# Fitting a nanobody to the strands of ISCU

A phenylalanine is the lone aromatic residue at this site on human ISCU, the scaffold protein for iron-sulfur cluster assembly. It lies on a set of strands, among aliphatic side chains and lysines.

The target sequence: YHKKVVDHYENPRNVGSLDKTSKNVGTGLVGAPACGDVMKLQIQVDEKGKIVDARFKTFGCGSAIASSSLATEWVKGKTVEEALTIKNTDIAKELCLPPVKLHCSMLAEDAIKAALADYKLKQEPKKGEAEKK

The starting nanobody: QVQLVESGGGVVQPGRSLRLSCAASGFPLITADMGWYRQAPGKQRELVASIEPLDDGTNYADSVKGRFTISRDNSKNTMYLQMNSLKPEDTAVYYCAKNDGLYGYGGAKYWGQGTQVTVSS

This is the structural model for those sequences.
Amino acid sequence: YHKKVVDHYENPRNVGSLDKTSKNVGTGLVGAPACGDVMKLQIQVDEKGKIVDARFKTFGCGSAIASSSLATEWVKGKTVEEALTIKNTDIAKELCLPPVKLHCSMLAEDAIKAALADYKLKQEPKKGEAEKK
Amino acid sequence: QVQLVESGGGVVQPGRSLRLSCAASGFPLITADMGWYRQAPGKQRELVASIEPLDDGTNYADSVKGRFTISRDNSKNTMYLQMNSLKPEDTAVYYCAKNDGLYGYGGAKYWGQGTQVTVSS
């Protein structure tokens, strides 16, 4: 196991949860039921569109935990648009994931995208809301 | 093999509380979308409460919001339904179920045998 995977597994960053009902929190819950990995990643976005907090919970192997942990570090401080540029290949390269573990970095990218999509949906005006005058 | 075993049902007076338990085996409970359903005589089975994988969120039927609480203890692989301020209309057979998929999009796939809850004076 690569030193960076061991570090993130033993010292995971940003473990926990945010209030998913909050308008400024985006939640991504993704998994591969066949392999048993389940990953939750949450972001808190400020008024300027900047990610100011990120949290995760993951059930899976050490590579899945490390990918989630790294993903939360990388999205913090970025705008929503910047965070969309994070790719599984960047995560896999940083963690030196072996070929059999590449799905862990893919799941982390999917979790980021799901969290950002959830956040963006919460910012849209509700259908059928009449203009108040 | 997925198994779900309910317990904790009984006969109680209105306004009292009951706690139902669902002991799960064959899968880690934390990875599953789980639900409590109920069926009153002559009625269709209805969802009462659900809990998402990784304790990501809960949902409640409007008729039980504020009175019922779904939870789980992952160390015991057991799900609970705390039912407070019980009313006669809560009388039903209560089932725990494991929904298919992460978000339950396959509907309930595995069911327990049910436990009777009767609320009457």

Every structure and binding outcome here is a computer prediction, and none has been measured. Numbering runs sequentially along each chain and follows no antibody scheme. Each mutant is built on and compared with the incumbent, the best design so far, and its mutations carry forward only if it takes that place.

## CDR3 and its neighboring loops

G57D/Y103H/G107S replaces a glycine in each of CDR2 and CDR3 and trades a CDR3 tyrosine for a smaller ring. The starting nanobody has no reliable placement on ISCU, so the old residues have no assignable partners. The mutant comes out slightly ahead in the prediction and becomes the incumbent. Its placement is still uncertain. Losing two glycines may stiffen the loops, but no single mutation can take the credit.

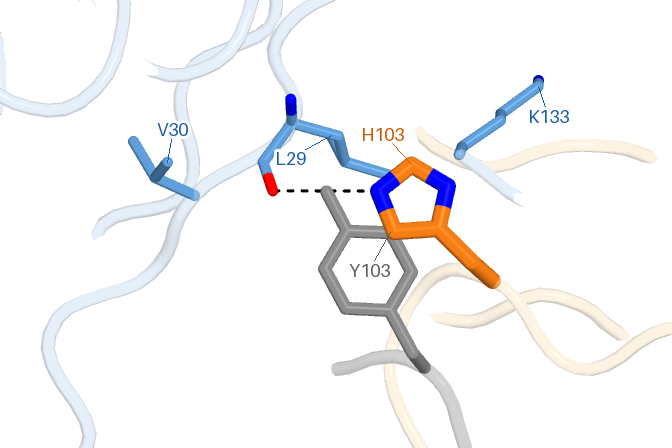
Y103H, with the old side chain in gray, the new one in orange, and target L29, V30 and K133 in blue. Throughout, dashed lines are the polar contacts of just the one model drawn; the text counts only contacts that most of the models share.

T31F/H103M/Y105W adds hydrophobic bulk across CDR1 and CDR3, at positions whose contacts are likewise unknown. It underperforms in silico. With neither design convincingly docked, the cause stays open.

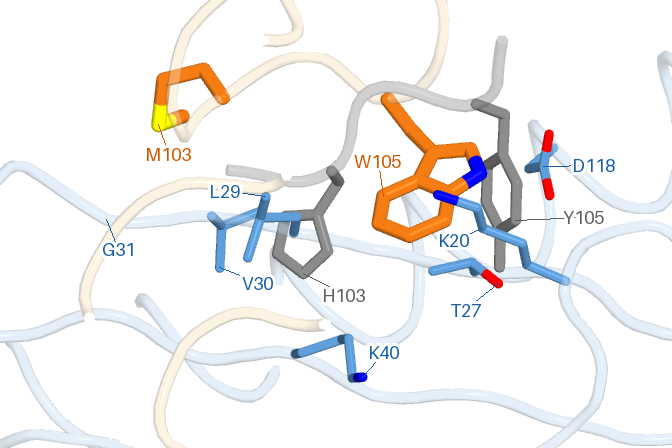
Y105W and H103M near target T27, L29 and V30, with the old binder laid onto the new pose.

I30F/P53M/D55L enlarges a CDR1 side chain and removes a proline and a charge from CDR2. The combination is predicted to be damaging. No dependable contacts emerge, though the loss of CDR2 rigidity or charge could contribute.

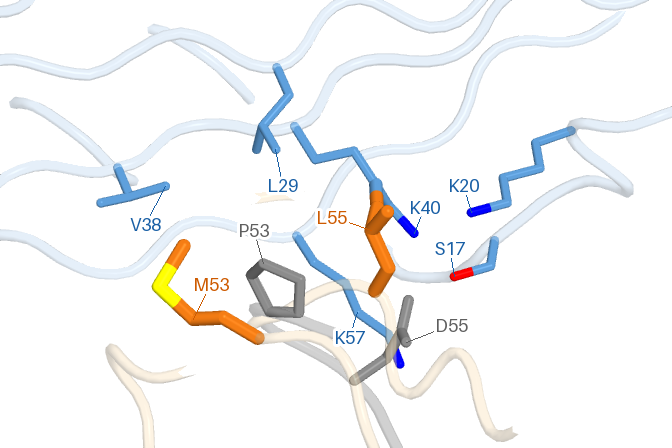
D55L and P53M with target K20, L29, V38, K40 and K57.

P28Y/L102V/Y105Q puts an aromatic ring into CDR1 and shrinks two CDR3 side chains. It draws level in the prediction, so the incumbent stays. This mutant does have a credible pose: binder Y28 rests against target F59, binder V102 meets target L29, P33 and V38, and binder Q105 finds no lasting partner. These are sensible nonpolar pairings, yet they bring no net advantage.

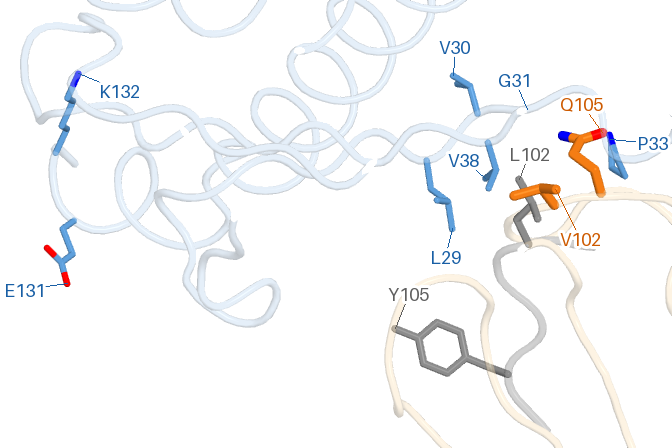
L102V and Y105Q with target L29, P33, V38 and E131.

D55E/H103F/Y105N lengthens a CDR2 acid, makes one CDR3 ring nonpolar and swaps another for an amide. The set is predicted to be tolerated, without gain. The pose remains unsettled, and the three effects could either be small or cancel out.

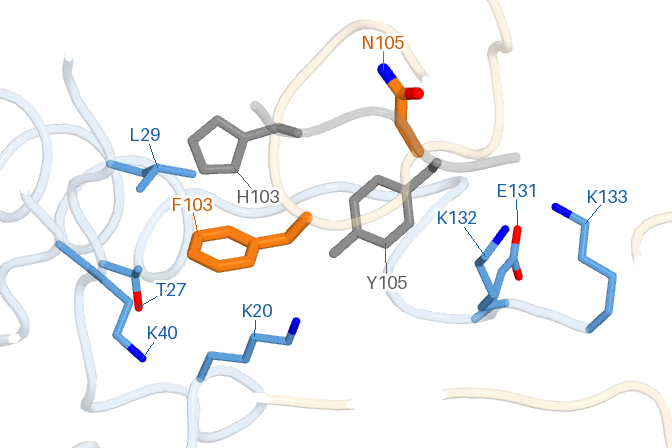
H103F and Y105N with target T27, L29 and E131 to K133.

## The middle of CDR2

L54Q exchanges a leucine, whose partners cannot be assigned in this incumbent, for a polar side chain of similar size. It comes out behind in the prediction. No trustworthy pose shows why, but a single mutation lets us infer a preference for nonpolar character here.

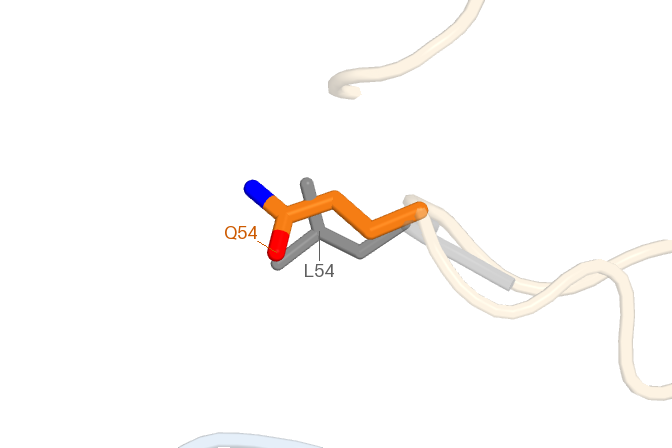
L54Q, with the old binder laid onto the new pose and no target residue close enough to draw.

E52Q keeps the shape of a nearby glutamate while removing its charge. The change is predicted to be damaging. Contacts are again unresolved, although an acid plausibly suits a site with several lysines.

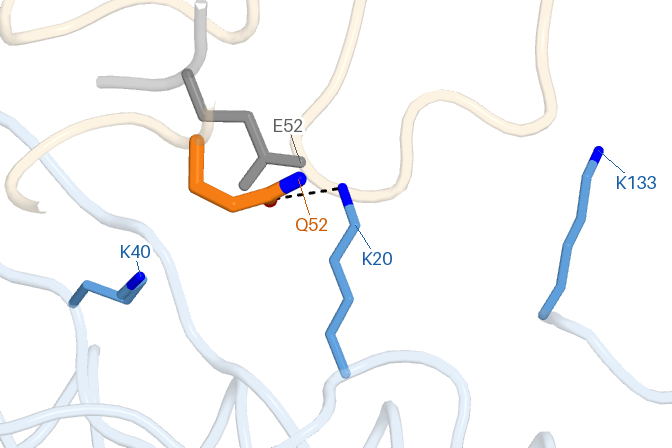
E52Q with target K20, K40 and K133.

## Loop flanks and backbones

N99P restricts the backbone near the start of CDR3, where the asparagine has no known partner. The prediction hardly moves. Docking stays ambiguous, but the amide side chain appears dispensable in this incumbent.

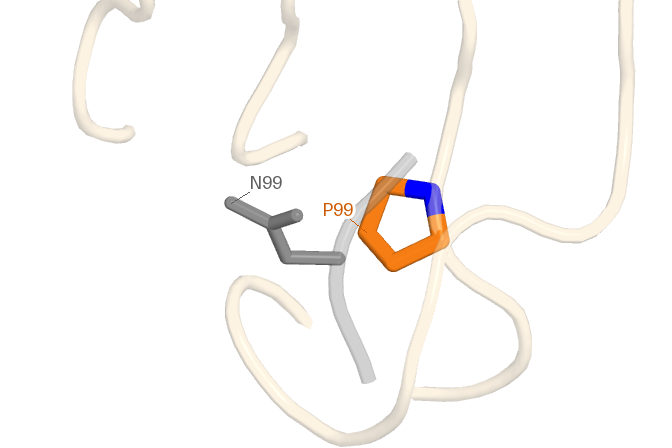
N99P, with no target residue within drawing distance.

L29I/H103Y/A108Y changes the branching of a CDR1 side chain and places two tyrosines in CDR3, one of them a return to the starting residue. In silico, it ties with the incumbent. The added aromatic surface yields no well-defined interface to interpret.

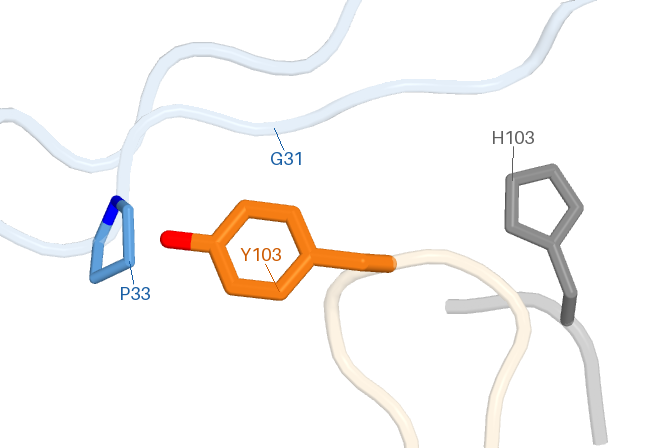
H103Y near target G31 and P33, with the old binder superimposed on the new pose.

T31L/D55E/L102I alters one residue in each loop, removing a hydroxyl, extending an acid and shifting a branch point. This mutant underperforms in silico. Its pose is unreliable too. D55E also appears in a tolerated mutant, which casts some suspicion on the other two mutations without isolating either.

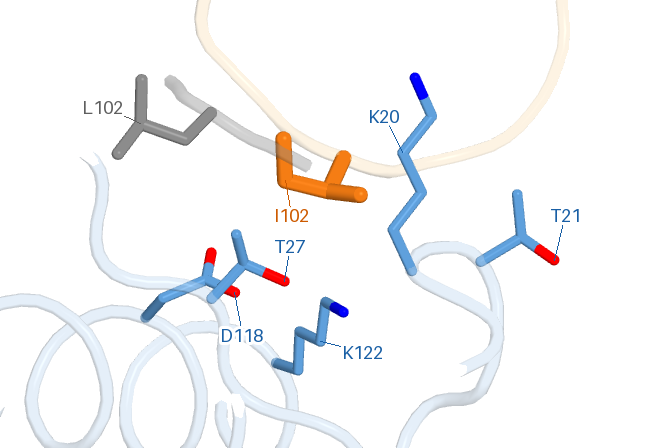
L102I near target K20, T27 and D118, with the old binder laid onto the new pose.

P28G takes a CDR1 position from the most constrained residue to the most flexible. It falls behind in the prediction and gives no clear docking geometry. Since tyrosine here reaches target F59 in a tolerated mutant, a reasonable inference is that either ring offers packing surface that glycine lacks.

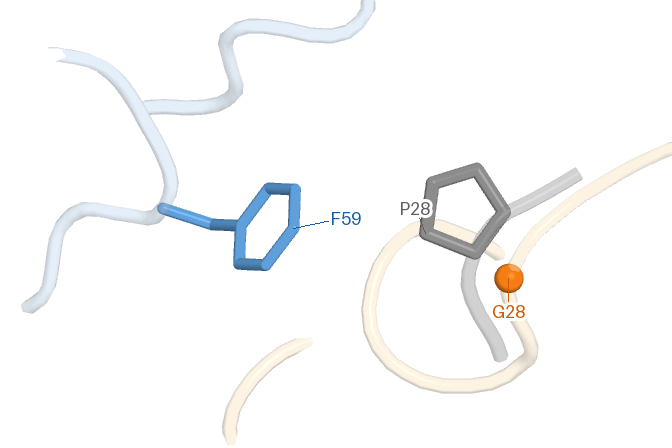
P28G beside target F59.

A108P places a proline toward the end of CDR3, replacing an alanine with no assignable contacts. It outperforms the incumbent in silico and takes its place. The nanobody now adopts a credible pose, although binder P108 holds no persistent contact with ISCU. Proline limits backbone rotation, so it may help by holding CDR3 in a suitable shape, something tyrosine at this position would not enforce.

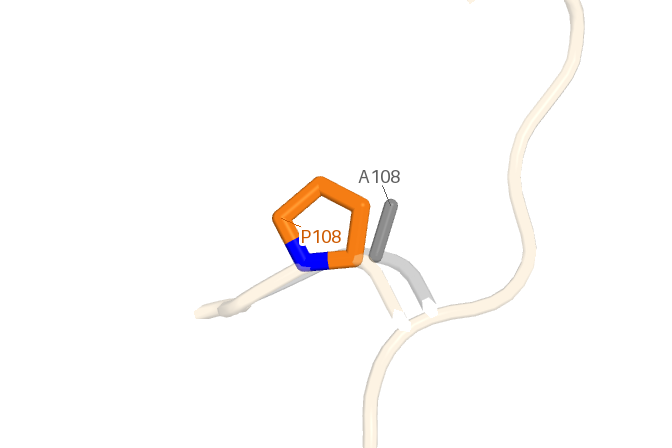
A108P, with no target residue near enough to show.

## Loop residues set back from the target

D100S removes a CDR3 acid that makes no stable contact with the target in the new incumbent. The mutation is predicted to be damaging, and the pose becomes uncertain again. Direct contacts do not explain this. The aspartate may support the loop in this particular sequence context.

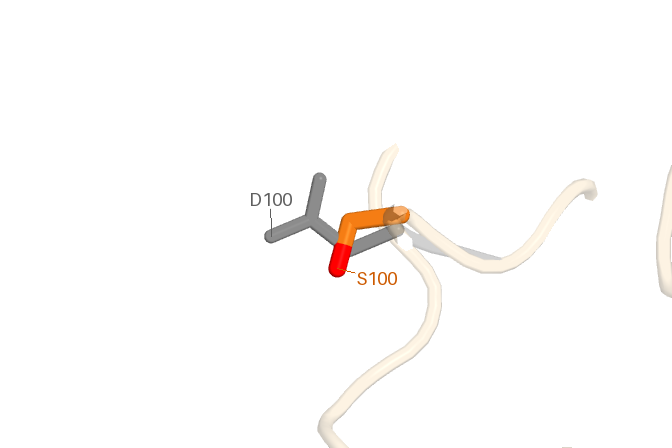
D100S, with the old binder overlaid on the new pose and no target residue in range.

N99D turns the adjacent asparagine, also without a steady partner on ISCU, into an acid. It comes out far behind in the prediction and loses its defined placement. Proline is tolerated here in an earlier incumbent, so the new charge, next to binder D100, is a likelier cause than the missing amide.

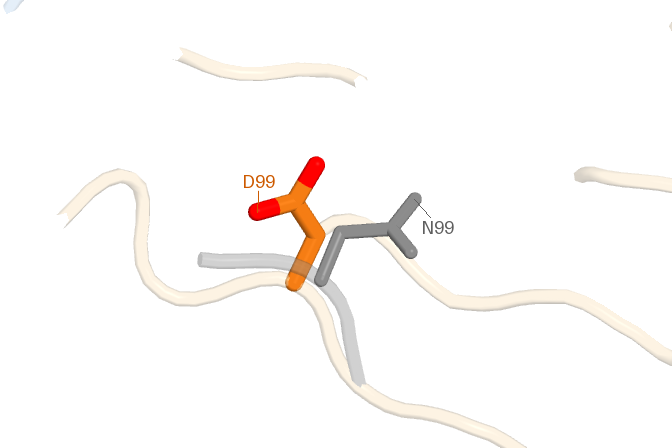
N99D, with the old binder laid onto the new pose and no target residue close by.

D33Y/T58A/G106D replaces a CDR1 acid with a ring, trims a CDR2 threonine and puts an acid in place of a CDR3 glycine. None of the old residues touches ISCU consistently. The mutant comes out far ahead in the prediction and becomes the incumbent. The new residues make no lasting target contacts either, so the gain is presumably indirect, perhaps through loop shape or charge distribution. Their individual contributions cannot be separated.

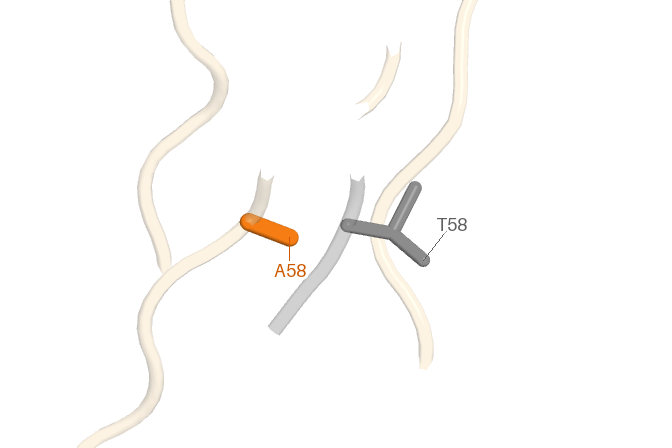
T58A, with no target residue close enough to draw.

## CDR2 and CDR3 over the target strands

L54T/D55W/Y105E alters two CDR2 residues and one in CDR3. In the incumbent, binder L54 nestles against target V38, M39, K40 and K57, while binder D55 forms a salt bridge with target K40 and leans on target K57. Binder Y105 has no regular partner. The mutant underperforms by a wide margin in silico and can no longer be placed reliably. Threonine offers less nonpolar surface and tryptophan cannot form the salt bridge, so the CDR2 changes are plausible causes, though Y105E may contribute too.

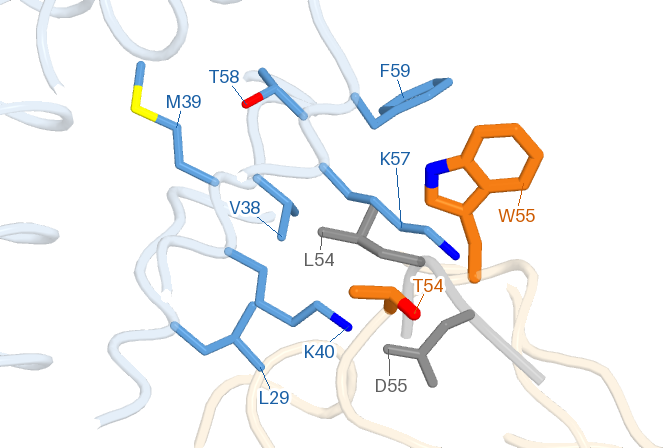
L54T and D55W with target V38, M39, K40 and K57.

P53W substitutes the largest side chain for a compact CDR2 proline that lies against target L29. It is predicted to be severely damaging, and no convincing pose survives. The indole may be too large for the space, or the loop may need proline to position the neighboring binder residues L54 and D55.

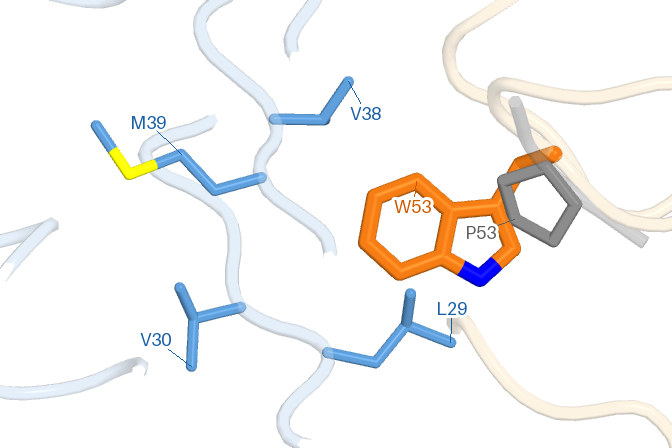
P53W with target L29, V30, V38 and M39.

L29S/D100S/H103Y introduces two serines and restores a CDR3 tyrosine. Binder L29 and D100 have no stable target contacts, and binder H103 only grazes the target's own L29. The mutant finishes about even in the prediction, leaving the incumbent in place. Binder Y103 now packs against target L29 and hydrogen-bonds to its backbone. Target K133 gains a salt bridge from binder E52 and a hydrogen bond from binder N59, and binder Y105 meets target E131. Meanwhile, binder P53 loses its contact with target L29.

Gains and losses may balance, and contacts with the target's probably mobile C-terminal tail may be worth little. The earlier cost of D100S alone is either offset here or absent in this background.

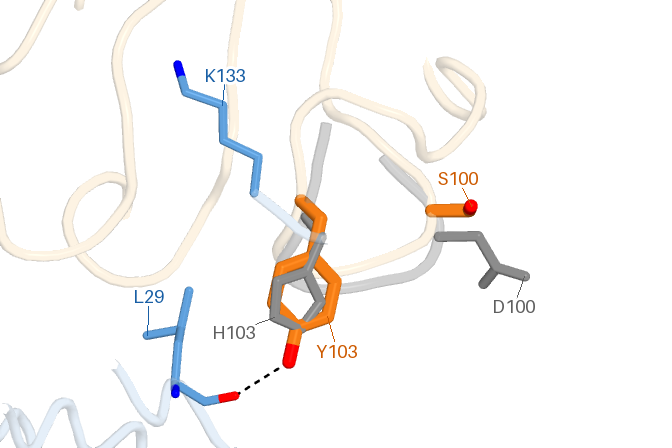
H103Y and D100S with target L29 and K133.

## The interface as a whole

The best design overall carries G57D/Y103H/G107S, A108P and D33Y/T58A/G106D. It comes out far ahead of the start in the prediction, with moderate confidence in the modelled interface.

Its sequence: QVQLVESGGGVVQPGRSLRLSCAASGFPLITAYMGWYRQAPGKQRELVASIEPLDDDANYADSVKGRFTISRDNSKNTMYLQMNSLKPEDTAVYYCAKNDGLHGYDSPKYWGQGTQVTVSS

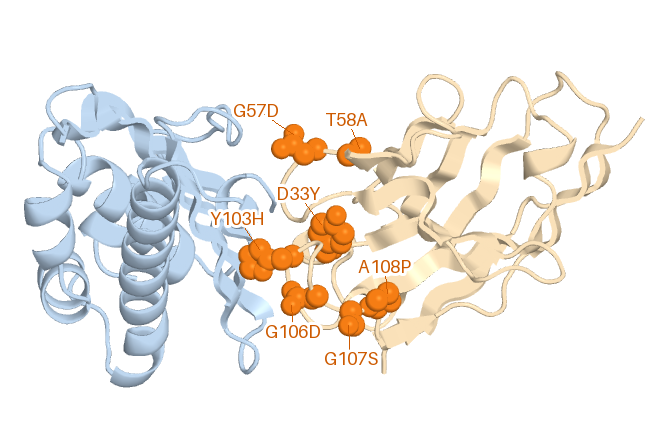
The final complex, with ISCU in pale blue, the nanobody in pale orange, and side chains that differ from the start as orange spheres.

The predictions favor a binder that covers the nonpolar strand surface and offers acids to the nearby lysines. In CDR1, binder P28, I30 and T31 gather around target F59, with T31 also reaching target V38. From CDR3, binder L102 covers target L29, V30 and V38. Modestly sized side chains with nonpolar surface fill these roles, although only position 28 is tested alone.

CDR2 gives the clearest guidance. The favored pattern is an acid at binder position 52 to pair with target K20, a compact proline at 53 against target L29, a leucine at 54 against target V38, M39, K40 and K57, and an acid at 55 to pair with target K40.

The predictions also reward changes away from the contact surface, namely proline at binder position 108 and the combination of Y33, A58 and D106, probably because they shape the loops. They disfavor glycine at binder position 28, loss of the charge at 52, tryptophan at 53, a polar side chain at 54 and aspartate at 99, and they suggest caution in removing the acid at 100.